The target is an RBBP9/YdeN family alpha/beta hydrolase from Periweissella beninensis, and the binder is a 94-residue minibinder.

Target sequence: MTKHIYLVHGYQSSPHANWFDWLKTQLKFKNQQQLNVLHLPTPNHPNPGAWDHACHTTITANSDLILIGHSLGCMQILRFLQQHPDLKQVNVILVAGFSEHLTTLPELDAFTNYQLNFQQLKQQISHLTVFAAKNDAIVNFEYTAKLAHNLNGSFVLLPTGHHFMGSEGYVKLPVVYNELLKIL

Starting binder sequence: SRVRLEVELVDEDGDTLLRRDLDVTDPALAILPFLAEWLQRKGDDDDDDDDDYVRVDLSQFDLGRSSFTVDVEVINERKGETRTLRANVSIERR

In silico complex, binder last:
Amino acid sequence: MTKHIYLVHGYQSSPHANWFDWLKTQLKFKNQQQLNVLHLPTPNHPNPGAWDHACHTTITANSDLILIGHSLGCMQILRFLQQHPDLKQVNVILVAGFSEHLTTLPELDAFTNYQLNFQQLKQQISHLTVFAAKNDAIVNFEYTAKLAHNLNGSFVLLPTGHHFMGSEGYVKLPVVYNELLKIL
Amino acid sequence: SRVRLEVELVDEDGDTLLRRDLDVTDPALAILPFLAEWLQRKGDDDDDDDDDYVRVDLSQFDLGRSSFTVDVEVINERKGETRTLRANVSIERR
């Protein structure tokens, strides 16, 4: 019935960026559900310890949990889940995510130098859907596919989508909303 | 170690849509670029079909077997259409 839905934005992003406000409006008015979009500290110079802390203090629900990540926010969700092994039966949606070094964005290595325990994460996550676009020029879809495979997730590949940013025209993202409907 | 991977995507009638023989070290990650190639070729035929996307359950990648089948959902939300195709996968160690 009532779900606890959180969204973790990415690098150089904000709680009102991209498709996040649109999704918040859809969930509120069509499903009577609240989307809690985290405000991650210093998003232009992100710090993994600070983002870990923000998730810890903001994501206080321990059941009926849905976590949605975009880009770097996907890795942050995995860091958060690994640091909170008591959380179980968590539903997760990852958009254009990665969990390893990106040659084009080495400044994000502080987040990905973290050794993920995929076996533990698979035990915590009950439903995982991972979205990627074939034409993503920021995070090549193969990084996102590898992440999905490591977690035995459902992988959705769009022929176009770029990096799913508002600046690329993605102020709405119906494929994510439709996926949420399956797990509400 | 390297393996030979044969992947064949077939339609609902059993007709081959795309087939590749690949020499790879990670068969699971080779199947997804194969599907991406097919999706690109499909979009090149008709600009409106570039709305199609694919969904694959990666737990179906039974890499311990010499062959397995993967369900490939092809979804067009604008048309309200979903098709389920099959990818036949064969793995041969050399």
């Amino acid at each position: 019935m009532t779900k606890h839905i959180y969204l973790v934005h990415g690098y150089q992003s904000s709680p009102h960026a991209n498709w996040f406000d649109w999704l918040k409006t859809q969930l509120k008015f069509k499903n009577q559900q609240q989307l809690n979009v985290l405000h991650l500290p210093t998003p232009n110079h992100p710090n993994p310890g600070a983002w870990d802390h923000a998730c810890h203090t903001t994501i206080t629900a321990n059941s009926d949990l849905i976590l949605i990540g975009h880009s770097l926010g996907c890795m942050q969700i995995l860091r958060f889940l690994q640091q909170h092994p008591d959380l179980k039966q968590v539903n997760v949606i990852l958009v254009a995510g990665f969990s390893e070094h990106l040659t084009t964005l080495p400044e994000l290595d502080a987040f990905t130098n973290y050794q993920l325990n995929f076996q533990q994460l698979k035990q915590q996550i009950s439903h995982l859907t991972v979205f990627a676009a074939k034409n993503d020029a920021i995070v090549n879809f193969e990084y996102t596919a590898k992440l999905a495979h490591n977690l035995n997730g459902s992988f959705v590949l769009l022929p176009t989508g770029h990096h799913f940013m508002g600046s690329e025209g993605y102020v709405k993202l119906p494929v994510v909303y439709n996926e949420l409907l399956k797990i509400l | 170690s390297r393996v030979r991977l044969e992947v064949e995507l077939v339609d609902e009638d059993g007709d081959t849509l795309l087939r590749r023989d690949l020499d790879v070290t990670d068969p699971a990650l080779a199947i997804l670029p194969f599907l991406a190639e097919w999706l690109q070729r499909k979009g090149d035929d008709d600009d409106d079909d570039d709305d199609d996307y694919v969904r694959v359950d990666l737990s179906q990648f039974d890499l311990g077997r010499s062959s397995f089948t993967v369900d490939v959902e092809v979804i067009n939300e604008r048309k309200g259409e979903t098709r389920t195709l099959r990818a036949n996968v064969s793995i041969e160690r050399r």

Everything said here about structure and binding is inferred by computation; none of it has been observed in an experiment.

The first mutant is Leu29Phe/Asp52Tyr. In the starting design, binder Leu29 sits on helix 1 against target Lys146, while Asp52, in a loop, only grazes target Pro159. The double mutant is predicted to be strongly deleterious, so the starting design remains the current lead. Phe29 reaches target Ala145, Lys146 and His149, but neighboring Ala28, Leu32 and Ala36 each lose a contact, and Tyr52 gains nothing. The bulky ring may crowd its neighbors, though the pair leaves the blame unassigned.

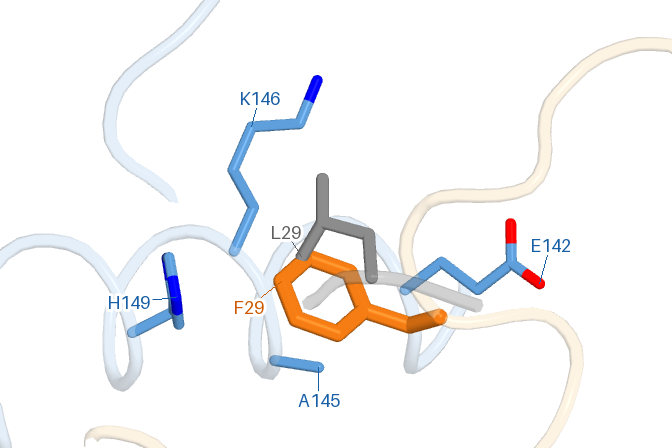
Binder Leu29Phe near target Glu142, Ala145, Lys146 and His149, with the old side chain in gray, the new one in orange and the target's residues in blue. Throughout, dashed lines are the polar contacts of just the one model drawn; a bond that most other predictions lack is treated as absent in the text.

Leu58Lys changes a binder loop residue that nestles against target Ala148, His149 and Phe155, and whose backbone hydrogen-bonds with the backbone of target Gly153. This mutant ranks far lower than the current lead, which stays unchanged. Lys58 lies against His149, Asn152 and Gly153, and the backbone hydrogen bond is gone. Lysine probably costs the apolar packing without supplying a hydrogen bond in return.

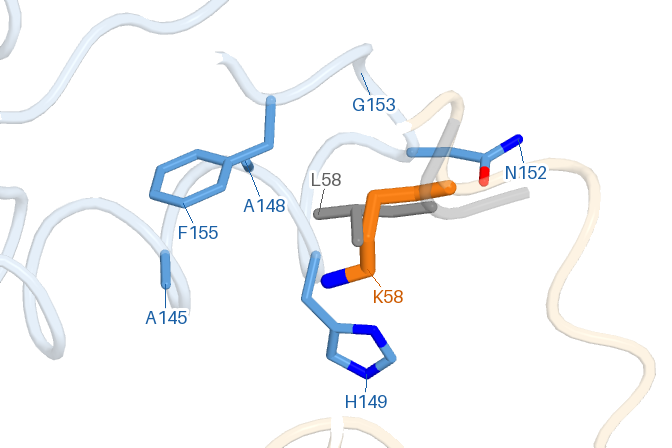
Binder Leu58Lys beside target Ala145, Ala148, His149, Asn152, Gly153 and Phe155.

Leu29Ala returns to the helix 1 position facing target Lys146, this time as a single edit. It is predicted to be neutral, and the current lead is kept. Ala29 holds no lasting contact with the target, which suggests that leucine's contact with Lys146 contributes little to the predicted affinity.

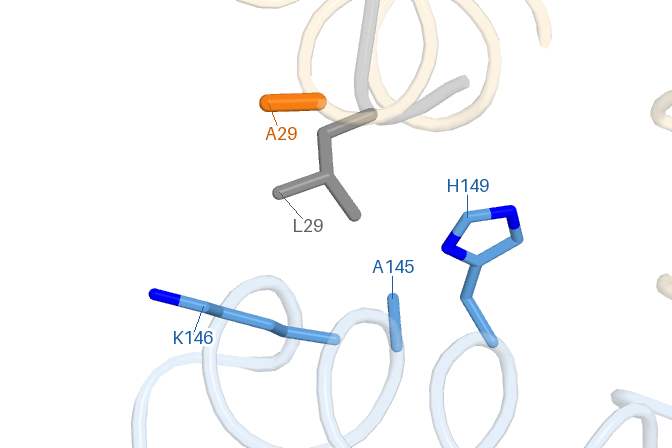
Binder Leu29Ala with target Ala145, Lys146 and His149.

Leu39Phe/Asp50Glu pairs a helix 1 residue that rests on target Pro159 with a loop residue at the edge of that same proline. The mutant is a much poorer predicted binder, and neither edit is carried forward. Phe39 loses Pro159 and makes only a glancing contact with target Leu157, while Glu50 touches nothing consistently. The larger aromatic ring may fit poorly where leucine sat, but the two edits are not separated.

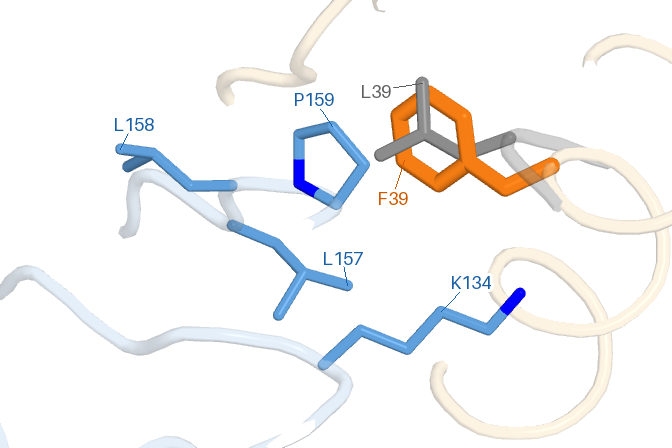
Binder Leu39Phe near target Lys134, Leu157, Leu158 and Pro159.

Ala28Asp alters a small residue on helix 1 that lies against target His149. The edit is expected to reduce affinity severely, so alanine stays in the current lead. Asp28 keeps only a marginal contact with His149, and the new contact between binder Leu29 and target Ala145 does not make up for it. A likely reason is that a larger, charged side chain suits this close-packed spot less well than a methyl group.

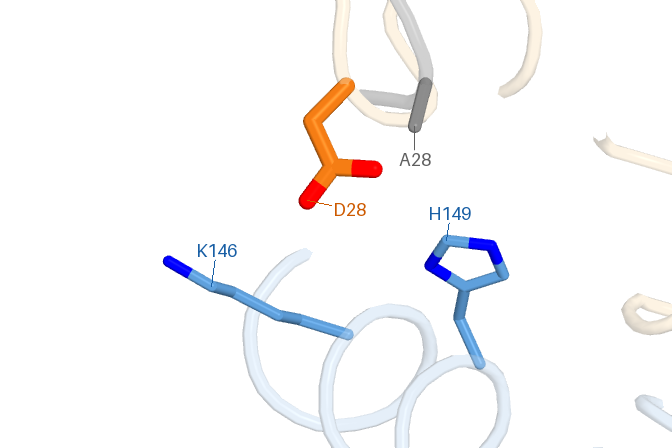
Binder Ala28Asp near target Lys146 and His149, with the old binder laid onto the new pose.

Ala36Lys/Tyr53His touches two surfaces. Ala36, on helix 1, contacts target Lys134 and Phe141; Tyr53, on strand 3, lies across target Val156, Leu158 and Val175. The pair is predicted to be strongly deleterious, and the current lead does not change. Lys36 keeps Lys134 but loses Phe141, and His53 keeps Val156 and Leu158 but loses Val175. Placing a positive charge beside target Lys134 is unfavorable in principle, yet the smaller ring at 53 could matter just as much.

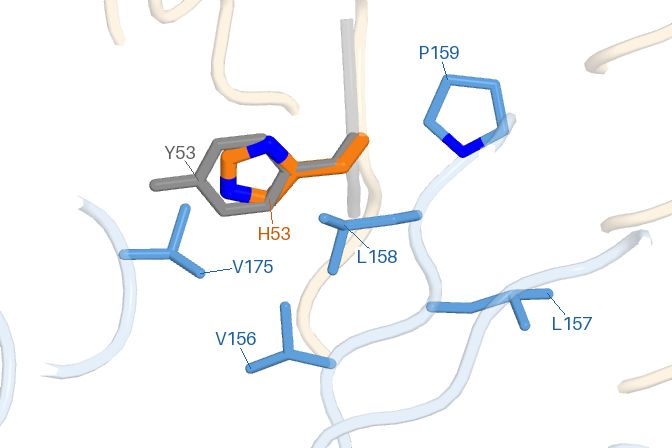
Binder Tyr53His against target Val156, Leu157, Leu158, Pro159 and Val175.

Val54Ala trims a strand 3 side chain that sits on target Leu157, in a residue whose backbone also hydrogen-bonds with the backbone of Leu157. The mutant ranks far below the current lead and is dropped. The backbone hydrogen bond survives, but the side-chain packing does not, and helix residues Ala36, Leu39 and Gln40 lose contacts as well. Alanine is probably too small to fill the space next to Leu157.

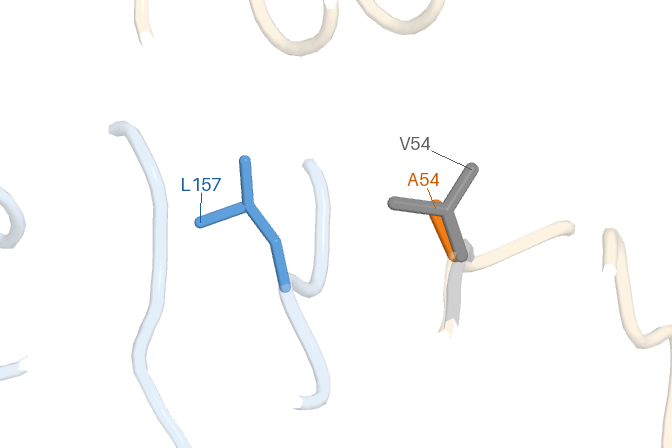
Binder Val54Ala facing target Leu157.

Ala28Pro revisits the helix 1 alanine that lies against target His149. Here too the edit is expected to reduce affinity by a large margin, and the current lead keeps Ala28. Pro28 has only a slight contact with His149, and Ala36, Gln40 and Val54 each lose one elsewhere. Proline, like aspartate, is bulkier than alanine, which again points to a tight fit.

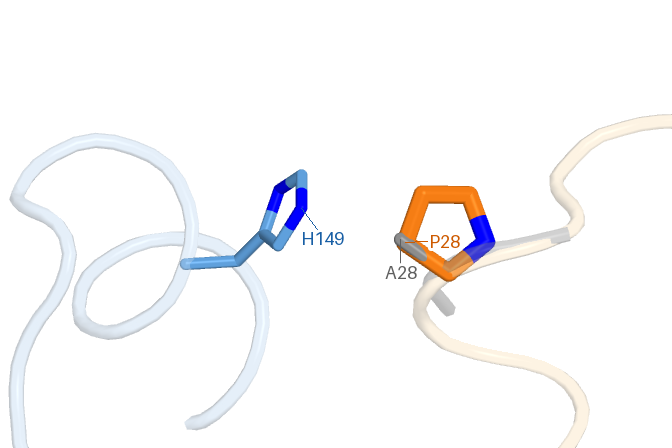
Binder Ala28Pro next to target His149.

Asp50Val replaces a charged loop residue that just reaches target Pro159. The mutant ranks level with the current lead, so aspartate is retained. Val50 makes the same slight contact, and the only listed loss is that of binder Gln40 with target Lys134. This position probably lies too far out on the rim for its side chain to matter much.

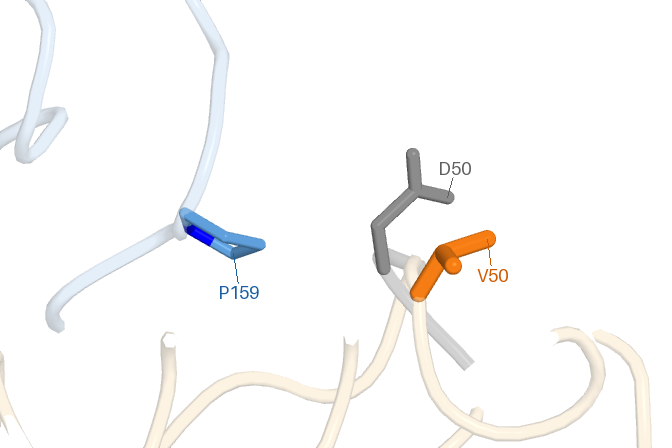
Binder Asp50Val near target Pro159.

Asp52Phe/Glu77Ile changes two loop residues: Asp52, at the fringe of target Pro159, and Glu77, which hydrogen-bonds to target Asn178. Together they are predicted to be neutral, and neither enters the current lead. Phe52 stays at the fringe, while Ile77 cannot make a side-chain hydrogen bond and loses Asn178. That bond seems to add little, unless Phe52 offsets its loss.

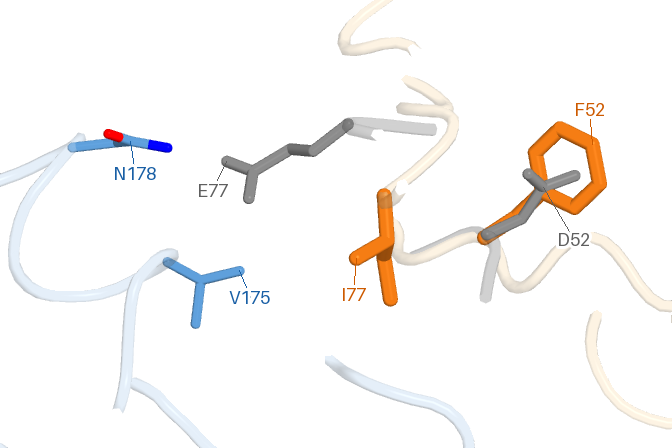
Binder Asp52Phe and Glu77Ile, with target Val175 and Asn178.

Tyr53Trp changes the strand 3 tyrosine that covers target Val156, Leu158 and Val175. Tryptophan makes a much poorer predicted binder, and the current lead keeps its tyrosine. Trp53 still meets Val156 and Leu158 but not Val175, the same contact missing from the histidine mutant. Tyrosine's size and shape probably suit this patch better than either a smaller or a larger ring.

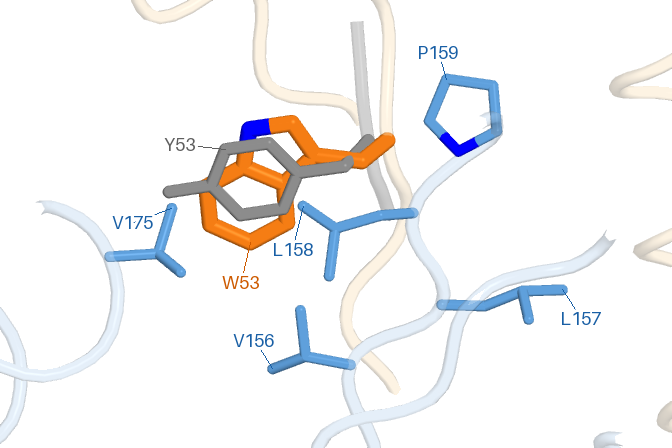
Binder Tyr53Trp against target Val156, Leu157, Leu158, Pro159 and Val175.

Arg55Met removes a strand 3 arginine that hydrogen-bonds to target Ser154, rests on target Val156 and forms a salt bridge with target Glu179, with the like charge of target Lys182 close by. Despite those losses, the edit is predicted to be neutral, and arginine stays. Met55 lies against Val156 and Glu179. Removing the salt bridge also removes the repulsion from Lys182, so the two effects may roughly cancel.

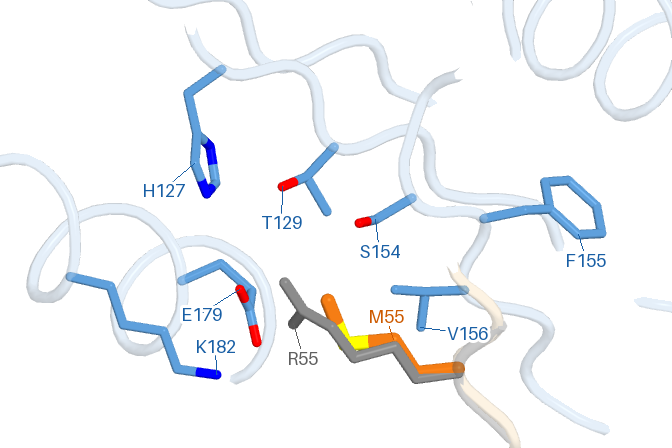
Binder Arg55Met among target His127, Thr129, Ser154, Phe155, Val156, Glu179 and Lys182.

Leu39Met/Asp57Phe combines the helix 1 leucine that touches target Pro159 with a strand 3 aspartate lying at the margin of target Asn152, Gly153 and Ser154. The mutant is predicted to be strongly deleterious, leaving the current lead as it was. Met39 contacts both Leu157 and Pro159, and Phe57 sits on Ser154, so the direct contacts do not explain the drop. Nor can either edit be singled out.

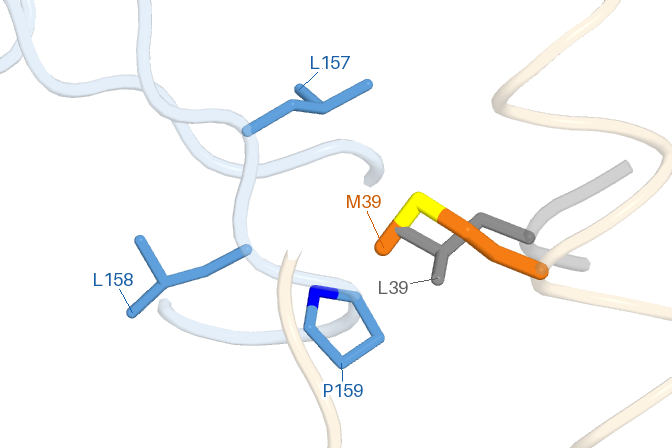
Binder Leu39Met near target Leu157, Leu158 and Pro159.

Leu58Asn returns to the loop position where leucine nestles against target Ala148, His149 and Phe155 and shares a backbone hydrogen bond with Gly153. This mutant ranks higher and becomes the current lead, so Asn58 is carried forward. Asn58 gives up Ala148 and Phe155 but keeps the backbone bond, and its side chain hydrogen-bonds to His149 and to the backbone of Gly153. Nearby, binder Asp57 hydrogen-bonds to target Ser154, and the backbone of binder Ser59 bonds to target Asn152. A compact polar side chain probably repays the lost apolar packing with hydrogen bonds.

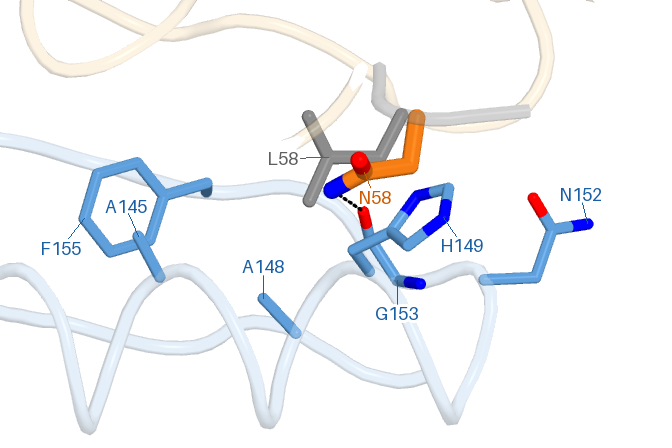
Binder Leu58Asn beside target Ala145, Ala148, His149, Asn152, Gly153 and Phe155.

Leu29Tyr/Pro33Tyr places two aromatics on helix 1, where Leu29 meets target Lys146 and Pro33 meets target Glu142. Against the lead carrying Asn58, the pair is predicted to be deleterious, and both edits are dropped. Tyr29 swaps Lys146 for a hydrogen bond to Glu142, and Tyr33 touches Phe141 and Glu142. The added contacts do not explain the lower rank; two bulky rings may simply crowd the helix.

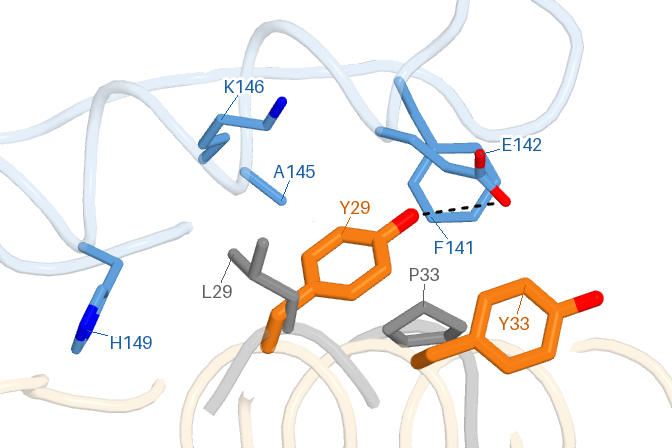
Binder Leu29Tyr and Pro33Tyr near target Phe141, Glu142, Ala145, Lys146 and His149.

Leu29Ser/Asn58Gln shortens the residue facing target Lys146 and lengthens the one that hydrogen-bonds to His149 and Gly153. The mutant ranks far lower, and the current lead keeps Leu29 and Asn58. Ser29 has no lasting contact. Gln58 touches Ala148 and His149 and retains the backbone bond to Gly153, but its side-chain hydrogen bonds vanish, as do those of Asp57 and Ser59. Glutamine's extra length may disturb this network, though Ser29 could contribute.

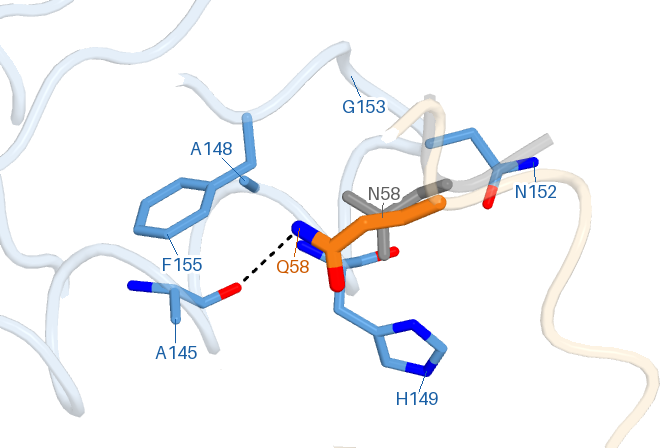
Binder Asn58Gln beside target Ala145, Ala148, His149, Asn152, Gly153 and Phe155.

Leu29Gln/Val56Gln edits the same helix residue beside target Lys146 together with strand 3 Val56, whose backbone hydrogen-bonds with the backbone of target Phe155. The pair is expected to reduce affinity sharply, and the current lead stands. Gln29 still contacts Lys146 and Gln56 keeps its backbone bond, but Asn58 loses its hydrogen bond to His149 and Asp57 its bond to Ser154. Swapping apolar valine for a polar residue may be costly, but this pair cannot prove it.

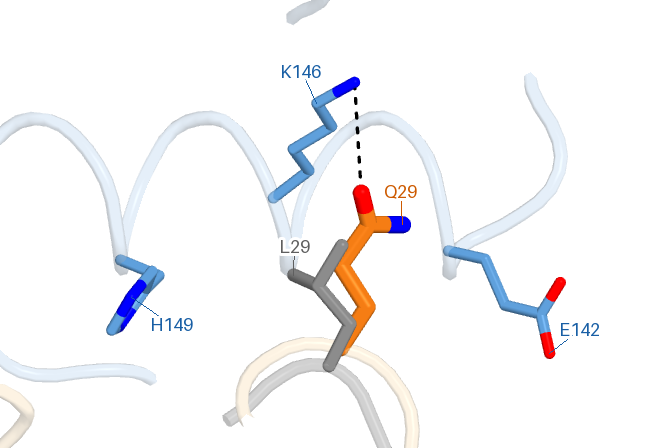
Binder Leu29Gln near target Glu142, Lys146 and His149.

Asp50Arg/Val54Ile joins the loop residue at the edge of target Pro159 to the strand 3 valine that sits on target Leu157 and bonds to its backbone. The double mutant is predicted to be beneficial, and both edits enter the current lead. Arg50 still only skims Pro159, and Ile54 preserves both the packing and the backbone bond. Isoleucine's extra bulk may fill the space by Leu157 better, but the contact list looks unchanged and the gain cannot be assigned to one edit.

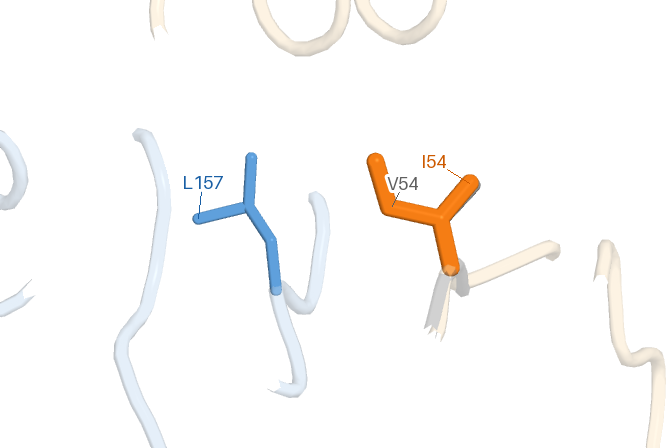
Binder Val54Ile facing target Leu157.

This mutant is the best design overall. It carries Leu58Asn, Asp50Arg and Val54Ile, and ranks far higher than the starting design.

Best binder sequence: SRVRLEVELVDEDGDTLLRRDLDVTDPALAILPFLAEWLQRKGDDDDDDRDDYIRVDNSQFDLGRSSFTVDVEVINERKGETRTLRANVSIERR

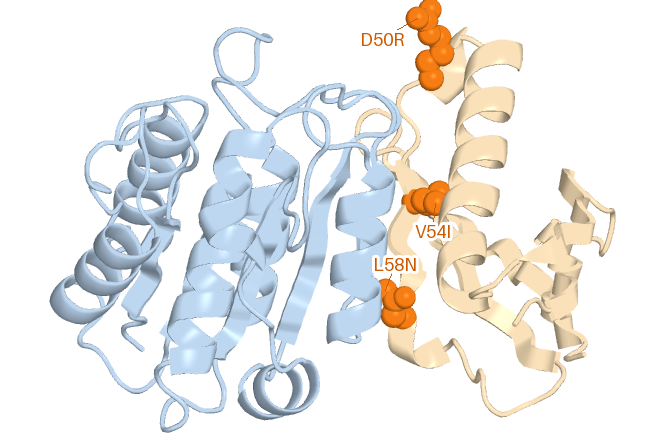
The whole final complex, with the target in pale blue, the binder in pale orange and the side chains that differ from the start as orange spheres.

The predictions favor a binder that lays a helix along target Phe141 to His149 and pairs a strand with target Phe155 to Leu157. On the helix, position 28 calls for a small side chain: alanine beats both aspartate and proline. Position 29 tolerates alanine, while its larger or polar replacements all fell in paired edits, so their cost is uncertain. Leu39 is best kept, with the same caution.

On the strand, position 53 wants tyrosine, not tryptophan and probably not histidine. Position 54 needs a branched aliphatic side chain; alanine is too small, and isoleucine is at least compatible with improvement. Arg55 looks replaceable by methionine. Val56 and Asp57 are safer left alone, although their edits were never tested singly.

At loop position 58, asparagine is the clearest gain, because it hydrogen-bonds to target His149 and Gly153. Lysine should be avoided, and glutamine probably should be too. Rim positions 50, 52 and 77 appear forgiving, so they are poor places to expect large gains.